# Shaping a minibinder for a bacterial acetyltransferase

The target is a bacterial ribosomal-protein-serine acetyltransferase. Its site combines several strands with neighboring loops, offering aromatic side chains, exposed backbone and acidic groups.

Target sequence: MNLTTERCIIRSFAEDDWQDVYAYTSDPEVMKYIPEGVFSKENAQEFVKNNRLKTAKNFAVLLKEDQICIGHIVFHSYFGEHTYEIGWVFNPAYQNKGYASEAAYAVLHHGFHTLNLHRIIATCQPENVPSWRVMEKMGMRREGYFKKCIPQGNEWWDEFYYAILQEEWFVKRA

The 82-residue starting binder: GKKGRLNLEDLKPSERRYVAKGMRPTAFAMEQRGATEEEVRAFLERVLDRSKTYDEAVDLLQEIMVRLQRGEDLDFILSLLN

Modelled complex:
């Protein structure tokens, strides 16, 4: 995947991206809703290496201006025919500037127009308000609220389940 | 004996969460079509019993969801792993 937006490039990881990835994935606040938690340097290197393969599920989001990796998009096949999952993790320095929405929109556009996907889903914790606000801004609908469905240490997390259909995407953009 | 049953505790945290993400929509779809909570749990346990690896569990859950989406008979779907 190689997409260009007004301000961003979304592409496969390059080996040297691991340093920028480490900068935000080592932050506990960034990673608090991520099951693996914070990354070590070795975790960031392995993450980038694994996501340079043909089976990559994560894609770098770079600023055009300075070529810094400011976050990543999760985008891969999900359960069901022609169905993908989308997600994102962004460096706090680049949050609340519309980058997540801009990148996510481009990926949804790619999924519906180029990959001819039927459905794209996204999940998050209800407490992750910025994340589901981006989902709603893109026109995704909350299809589920699963109470205490994710075991996390000594806790059980809730989960919101959002989706958008190809037909909904085209109607809104007609 | 102990077949290659997938133990969720042996998976990476993200893998365990992803399997759960496949199980939850599948369970909901089955219940909407009249499966009891007990039938859904028994079926999902059989998915784990028949899976030796993470990839096998994901493939089985994908197959089940596709069949549900295509409107295949629920009793048939419930019987697939008997």
């Amino acid at each position: 995947m190689n997409l260009t937006t007004e301000r961003c490039i979304i592409r496969s990881f390059a080996e040297d991206d691991w340093q920028d990835v480490y900068a935000y994935t080592s932050d506990p606040e960034v990673m608090k809703y991520i099951p693996e938690g914070v990354f070590s340097k070795e975790n960031a290197q392995e993450f980038v290496k694994n996501n340079r393969l043909k089976t990559a599920k994560n894609f770098a989001v770079l600023l055009k201006e300075d070529q810094i990796c400011i976050g990543h998009i999760v985008f891969h096949s999900y359960f069901g025919e022609h169905t993908y999952e989308i997600g994102w993790v962004f460096n706090p320095a680049y949050q609340n500037k519309g980058y997540a929405s801009e990148a996510a929109y481009a990926v949804l556009h790619h999924g519906f127009h180029t990959l001819n996907l039927h459905r794209i889903i996204a999940t998050c914790q209800p407490e992750n308000v910025p994340s589901w606000r981006v989902m709603e801004k893109m026109g995704m609908r909350r299809e589920g609220y699963f109470k205490k469905c994710i075991p996390q240490g000594n806790e059980w997390w809730d989960e919101f389940y959002y989706a958008i259909l190809q037909e909904e995407w085209f109607v809104k953009r007609a | 004996g102990k077949k290659g049953r997938l133990n969720l505790e042996d998976l990476k945290p993200s893998e365990r969460r992803y399997v759960a993400k496949g199980m939850r929509p599948t369970a909901f779809a089955m219940e909407q079509r009249g499966a009891t909570e007990e039938e859904v749990r028994a079926f999902l346990e059989r998915v784990l019993d028949r899976s030796k690896t993470y990839d096998e569990a994901v493939d089985l859950l994908q197959e089940i969801m596709v069949r549900l989406q295509r409107g295949e008979d629920l009793d048939f779907i419930l019987s697939l792993l008997n």

All structures and outcomes here are computed predictions of binding, not measurements. Each design modifies the parent, meaning the best design so far, which changes only when outranked. Substituted residues belong to the binder, and their contact partners to the target.

## Helix 1 and the aromatic loop

Binder Tyr18 rests against target His76, Tyr78 and Phe79 and hydrogen-bonds to the Ser77 backbone. What does Y18F do? It is expected to help, and this design becomes the parent. Phe18 keeps the ring contacts without the hydrogen bond, suggesting that the hydroxyl does not repay the cost of leaving water.

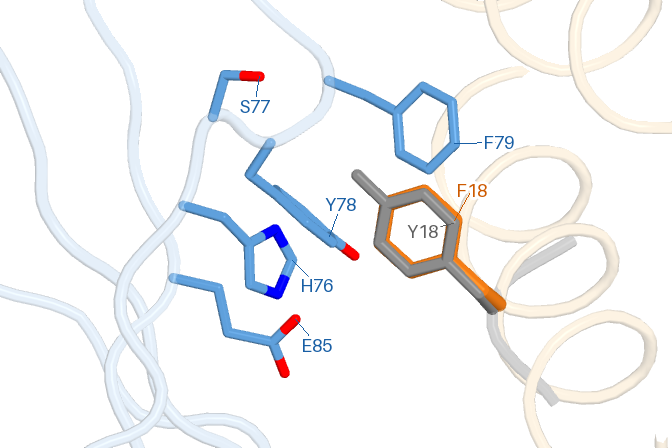
Y18F beside target His76, Tyr78 and Phe79, with the old side chain gray, the new one orange and target residues blue. Here and below, any dashes link polar atoms that lie close in one sampled model; some don't hold up in repeat predictions, and the text doesn't count them.

Binder Lys21 forms a salt bridge with Glu85 and hydrogen bonds with Thr123 and Tyr78, while Gly22 and Pro25 graze Phe79 and Tyr78, respectively. How does K21V/G22R/P25L fare? It ranks lower. The model cannot place this binder reliably, so losing lysine's polar contacts is only one possible cause.

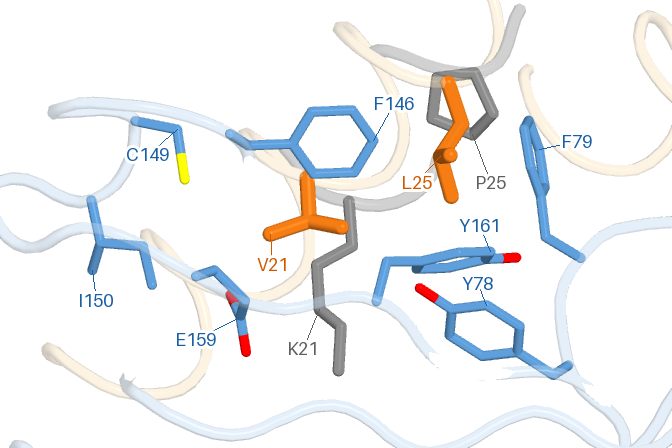
K21V and P25L near target Tyr78, Phe79 and Tyr161.

What about G22Y alone, putting a ring where glycine skims target Phe79? This design is far less likely to bind, by the model. No dependable arrangement emerges, but there may be too little room for a large side chain.

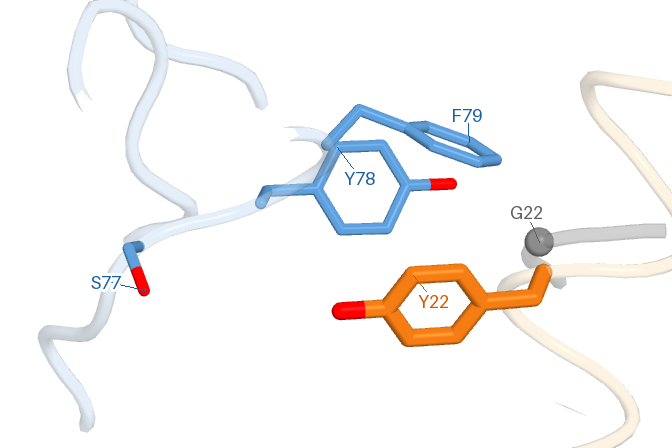
G22Y beside target Ser77, Tyr78 and Phe79.

## Across helices 1 and 3

Binder Pro13 lies against Pro35 and Glu36, while Gln69 touches Gly80 and hydrogen-bonds to the Glu81 backbone. Where does P13R/Q69Y land? It ranks far lower. Without a trustworthy structure, neither substitution can be singled out.

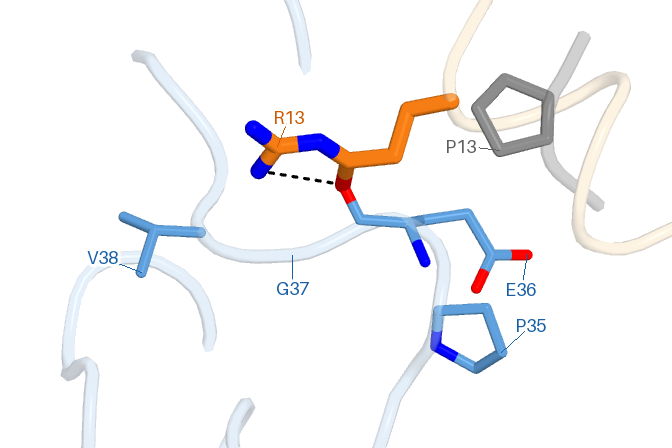
P13R near target Pro35 and Glu36.

Binder Arg24 contacts Phe146 and Cys149 and pairs with Glu159; Gln62 touches Phe79 and Gly80, hydrogen-bonding to the latter's backbone. What follows from R24I/Q62N? The design ranks higher and becomes the parent. Ile24 retains Phe146 and Cys149, and Asn62 retains Phe79 and the hydrogen bond. Binder Arg17 trades its bond to Tyr33 for Thr123 and Glu159, and binder Arg16 reaches Pro151. Isoleucine may suit its nonpolar neighbors, though either substitution could be responsible.

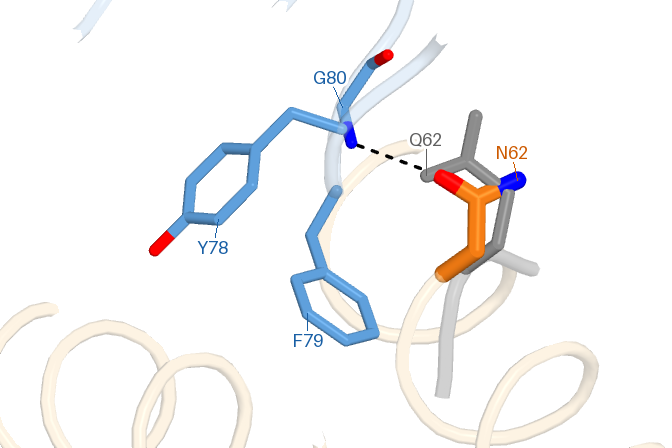
Q62N beside target Tyr78, Phe79 and Gly80.

Binder Arg70 forms a salt bridge with Glu81. Does R70N matter? The ranking hardly moves, so the parent stays. Asn70 only brushes Glu81, suggesting that the bridge adds little.

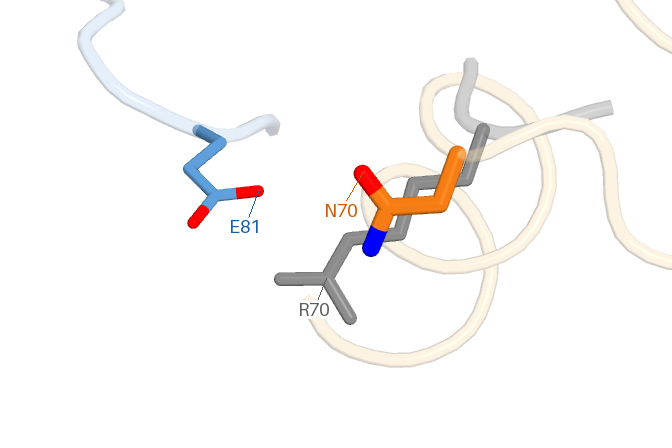
R70N beside target Glu81.

How about V66A, where valine sits against target Gly80 and Glu81? It is expected to hurt. Alanine reaches only Glu81, so valine's extra bulk probably provides useful cover for the loop.

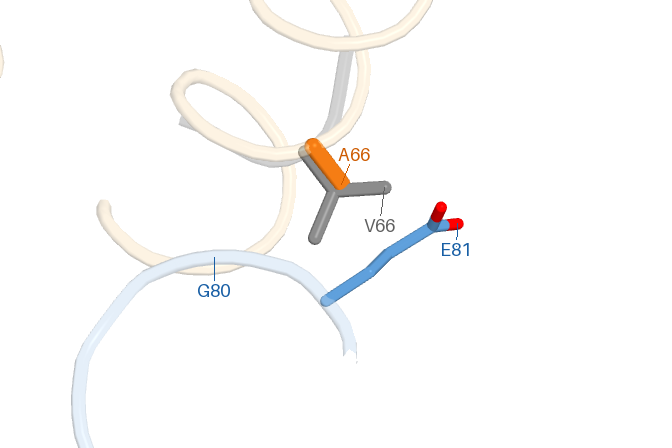
V66A near target Gly80 and Glu81.

Binder Gly22 lightly touches Tyr78 and Phe79, while Asn62 contacts Phe79 and bonds to the Gly80 backbone. What happens with G22I/N62Q? Binding becomes far less likely, by the model. Ile22 meets both rings and Gln62 keeps the hydrogen bond, but binder Phe18 and Val58 lose Phe79. Bulk at position 22 may disrupt that packing, consistent with G22Y, although Gln62 could contribute.

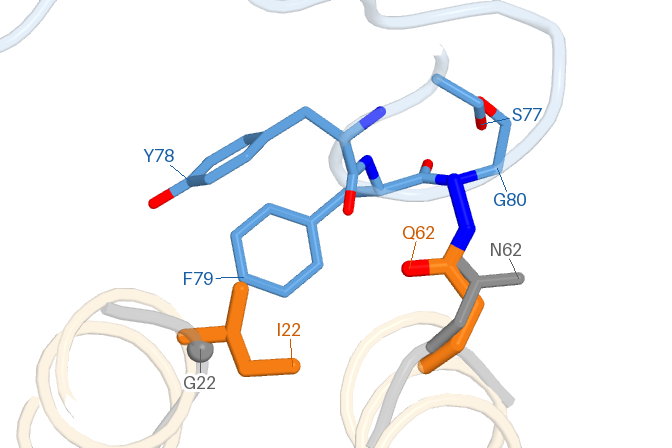
G22I/N62Q around target Tyr78, Phe79 and Gly80.

## The start of helix 1 and the acidic residues

Binder Arg17 touches Pro35 and Ile150, hydrogen-bonds to Thr123 and pairs with Glu159. What is the effect of R17L? It ranks about level and is not kept. Leucine preserves only the nonpolar contacts, and binder Arg16 loses Pro151. Arginine's polar bonds apparently bring little net benefit.

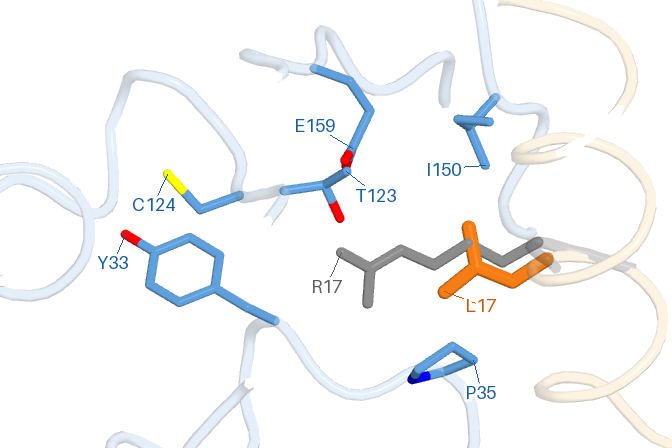
R17L among target Pro35, Thr123, Ile150 and Glu159.

Binder Ser14 hydrogen-bonds to Glu36 through both backbone and side chain. Does S14G shift the prediction? Not appreciably, and the parent stands. The backbone bond survives while binder Pro13 loses Glu36, so the hydroxyl seems dispensable.

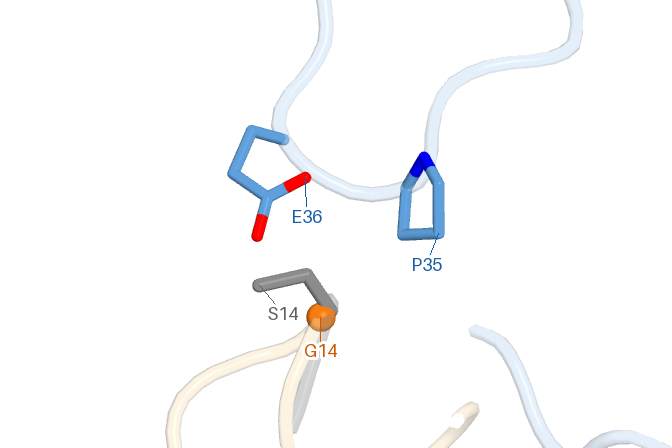
S14G beside target Pro35 and Glu36.

Binder Ile24 contacts Phe146 and Cys149, Asn62 engages Phe79 and Gly80, and Arg70 pairs with Glu81. How does I24F/N62E/R70E compare? It ranks lower. Phe24 and Glu62 keep those partners, but Glu70 disengages, binder Val66 loses Gly80 and Glu81, and binder Met65 loses Gly80. Added negative charge near Glu81 may push helix 3 away.

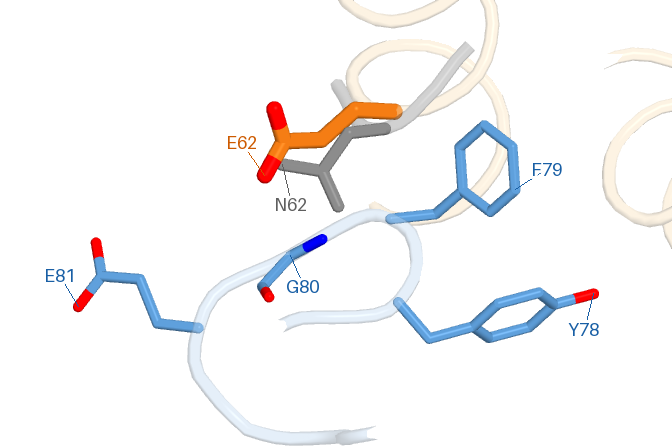
N62E near target Phe79, Gly80 and Glu81.

Binder Arg17 still spans Pro35, Ile150, Thr123 and Glu159, and Gln69 meets Gly80 and the Glu81 backbone. What does R17V/Q69R bring? The design is about as likely to bind, by the model, and is set aside. Val17 keeps the nonpolar contacts, while Arg69 leaves the loop and sits near the similarly charged target Arg119. A new contact from binder Phe28 to Phe146 may offset the losses.

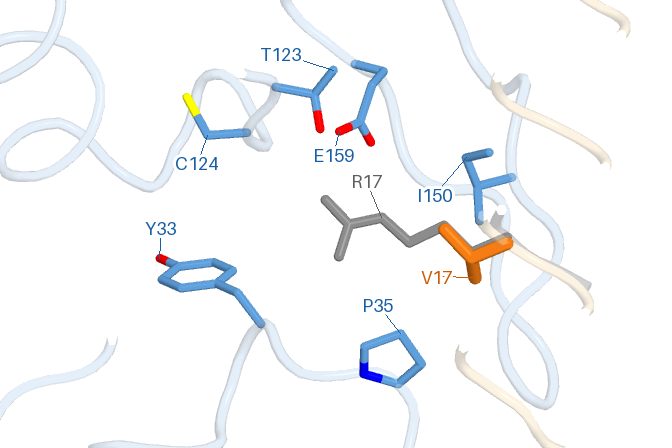
R17V among target Pro35, Thr123, Ile150 and Glu159.

## The aromatic patch and its surroundings

Binder Pro25 touches Tyr161, whereas binder Arg67 and Phe76 make no lasting target contact. What comes of P25I/R67K/F76D? The design ranks far higher and becomes the parent. Ile25 reaches Tyr78, Phe79 and Tyr161, while Lys67 and Asp76 stay off the interface. Isoleucine plausibly fills the aromatic patch and relieves proline's strain on the helix, but its contribution is not isolated.

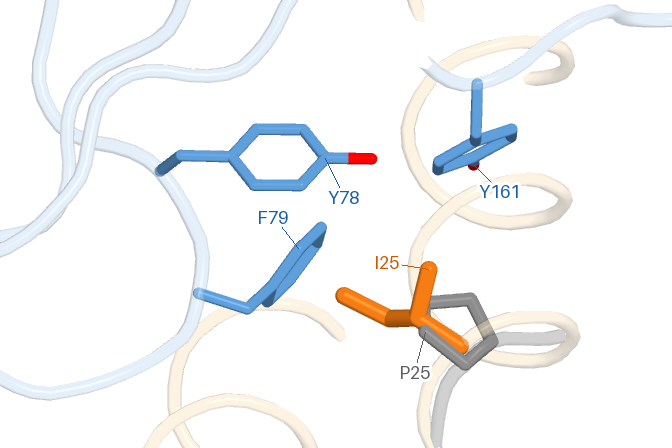
P25I among target Tyr78, Phe79 and Tyr161.

Binder Arg16 leans on Pro151, Arg17 retains its nonpolar and polar partners, and Leu81 has no persistent partner. Where does R16Q/R17Q/L81D rank? About even, leaving the parent in place. Gln16 scarcely reaches Pro151. Gln17 keeps Pro35 and Ile150 and swaps Thr123 and Glu159 for hydrogen bonds to Gln152 and the Pro151 backbone, perhaps an equal trade.

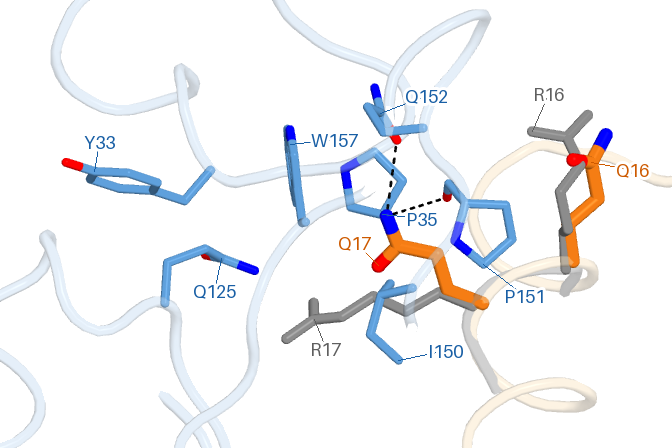
R16Q and R17Q near target Pro35, Ile150, Pro151 and Gln152.

With binder Ile25 against Tyr78, Phe79 and Tyr161, and Arg70 paired with Glu81, what does I25K/R70V do? The pair is expected to hurt. Lys25 hydrogen-bonds to the Tyr78 and Phe79 backbone but loses Tyr161, Val70 disengages, and binder Val58 and Asn62 lose Phe79. Since R70N changes little, placing a charge in the aromatic patch is the likelier cause.

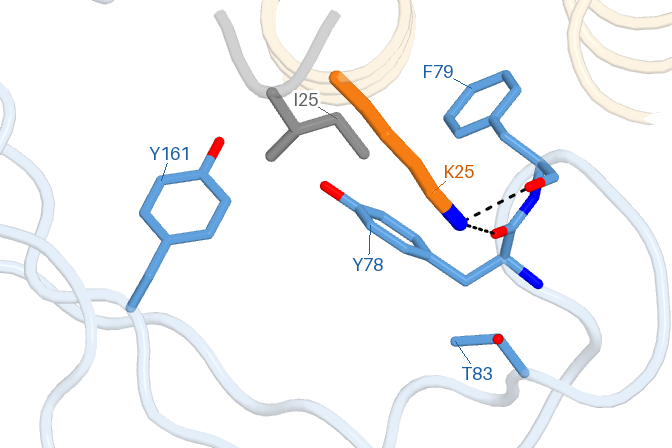
I25K near target Tyr78, Phe79 and Tyr161.

## The whole interface

The best design carries Y18F/R24I/P25I/Q62N/R67K/F76D and ranks far higher than the start, with a confidently predicted interface.

Its sequence: GKKGRLNLEDLKPSERRFVAKGMIITAFAMEQRGATEEEVRAFLERVLDRSKTYDEAVDLLNEIMVKLQRGEDLDDILSLLN

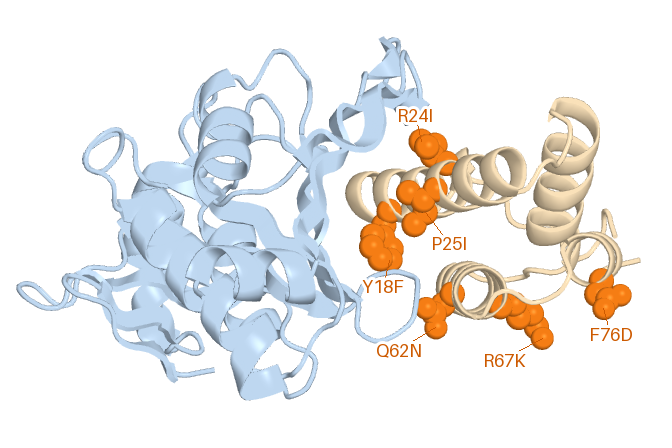
The final complex, with the target pale blue, the binder pale orange and side chains that differ from the start as orange spheres.

The predictions favor nonpolar cover around target Tyr78 and Phe79, supplied by binder Phe18 and Ile25, with Val58, Leu61 and Met65 also meeting Phe79. Binder Val66 covers the adjoining loop better than alanine. The favored binder also sets Ile24 against Phe146 and Cys149, bonds Asn62 and Gln69 to the loop backbone, and pairs Lys21 with Glu85, though none of these is tested alone.

Binder positions 14, 17 and 70 tolerate some variety. The predictions argue against bulk in place of Gly22 and, less certainly, against charge at position 25, acidic side chains near target Glu81, and the combination P13R/Q69Y.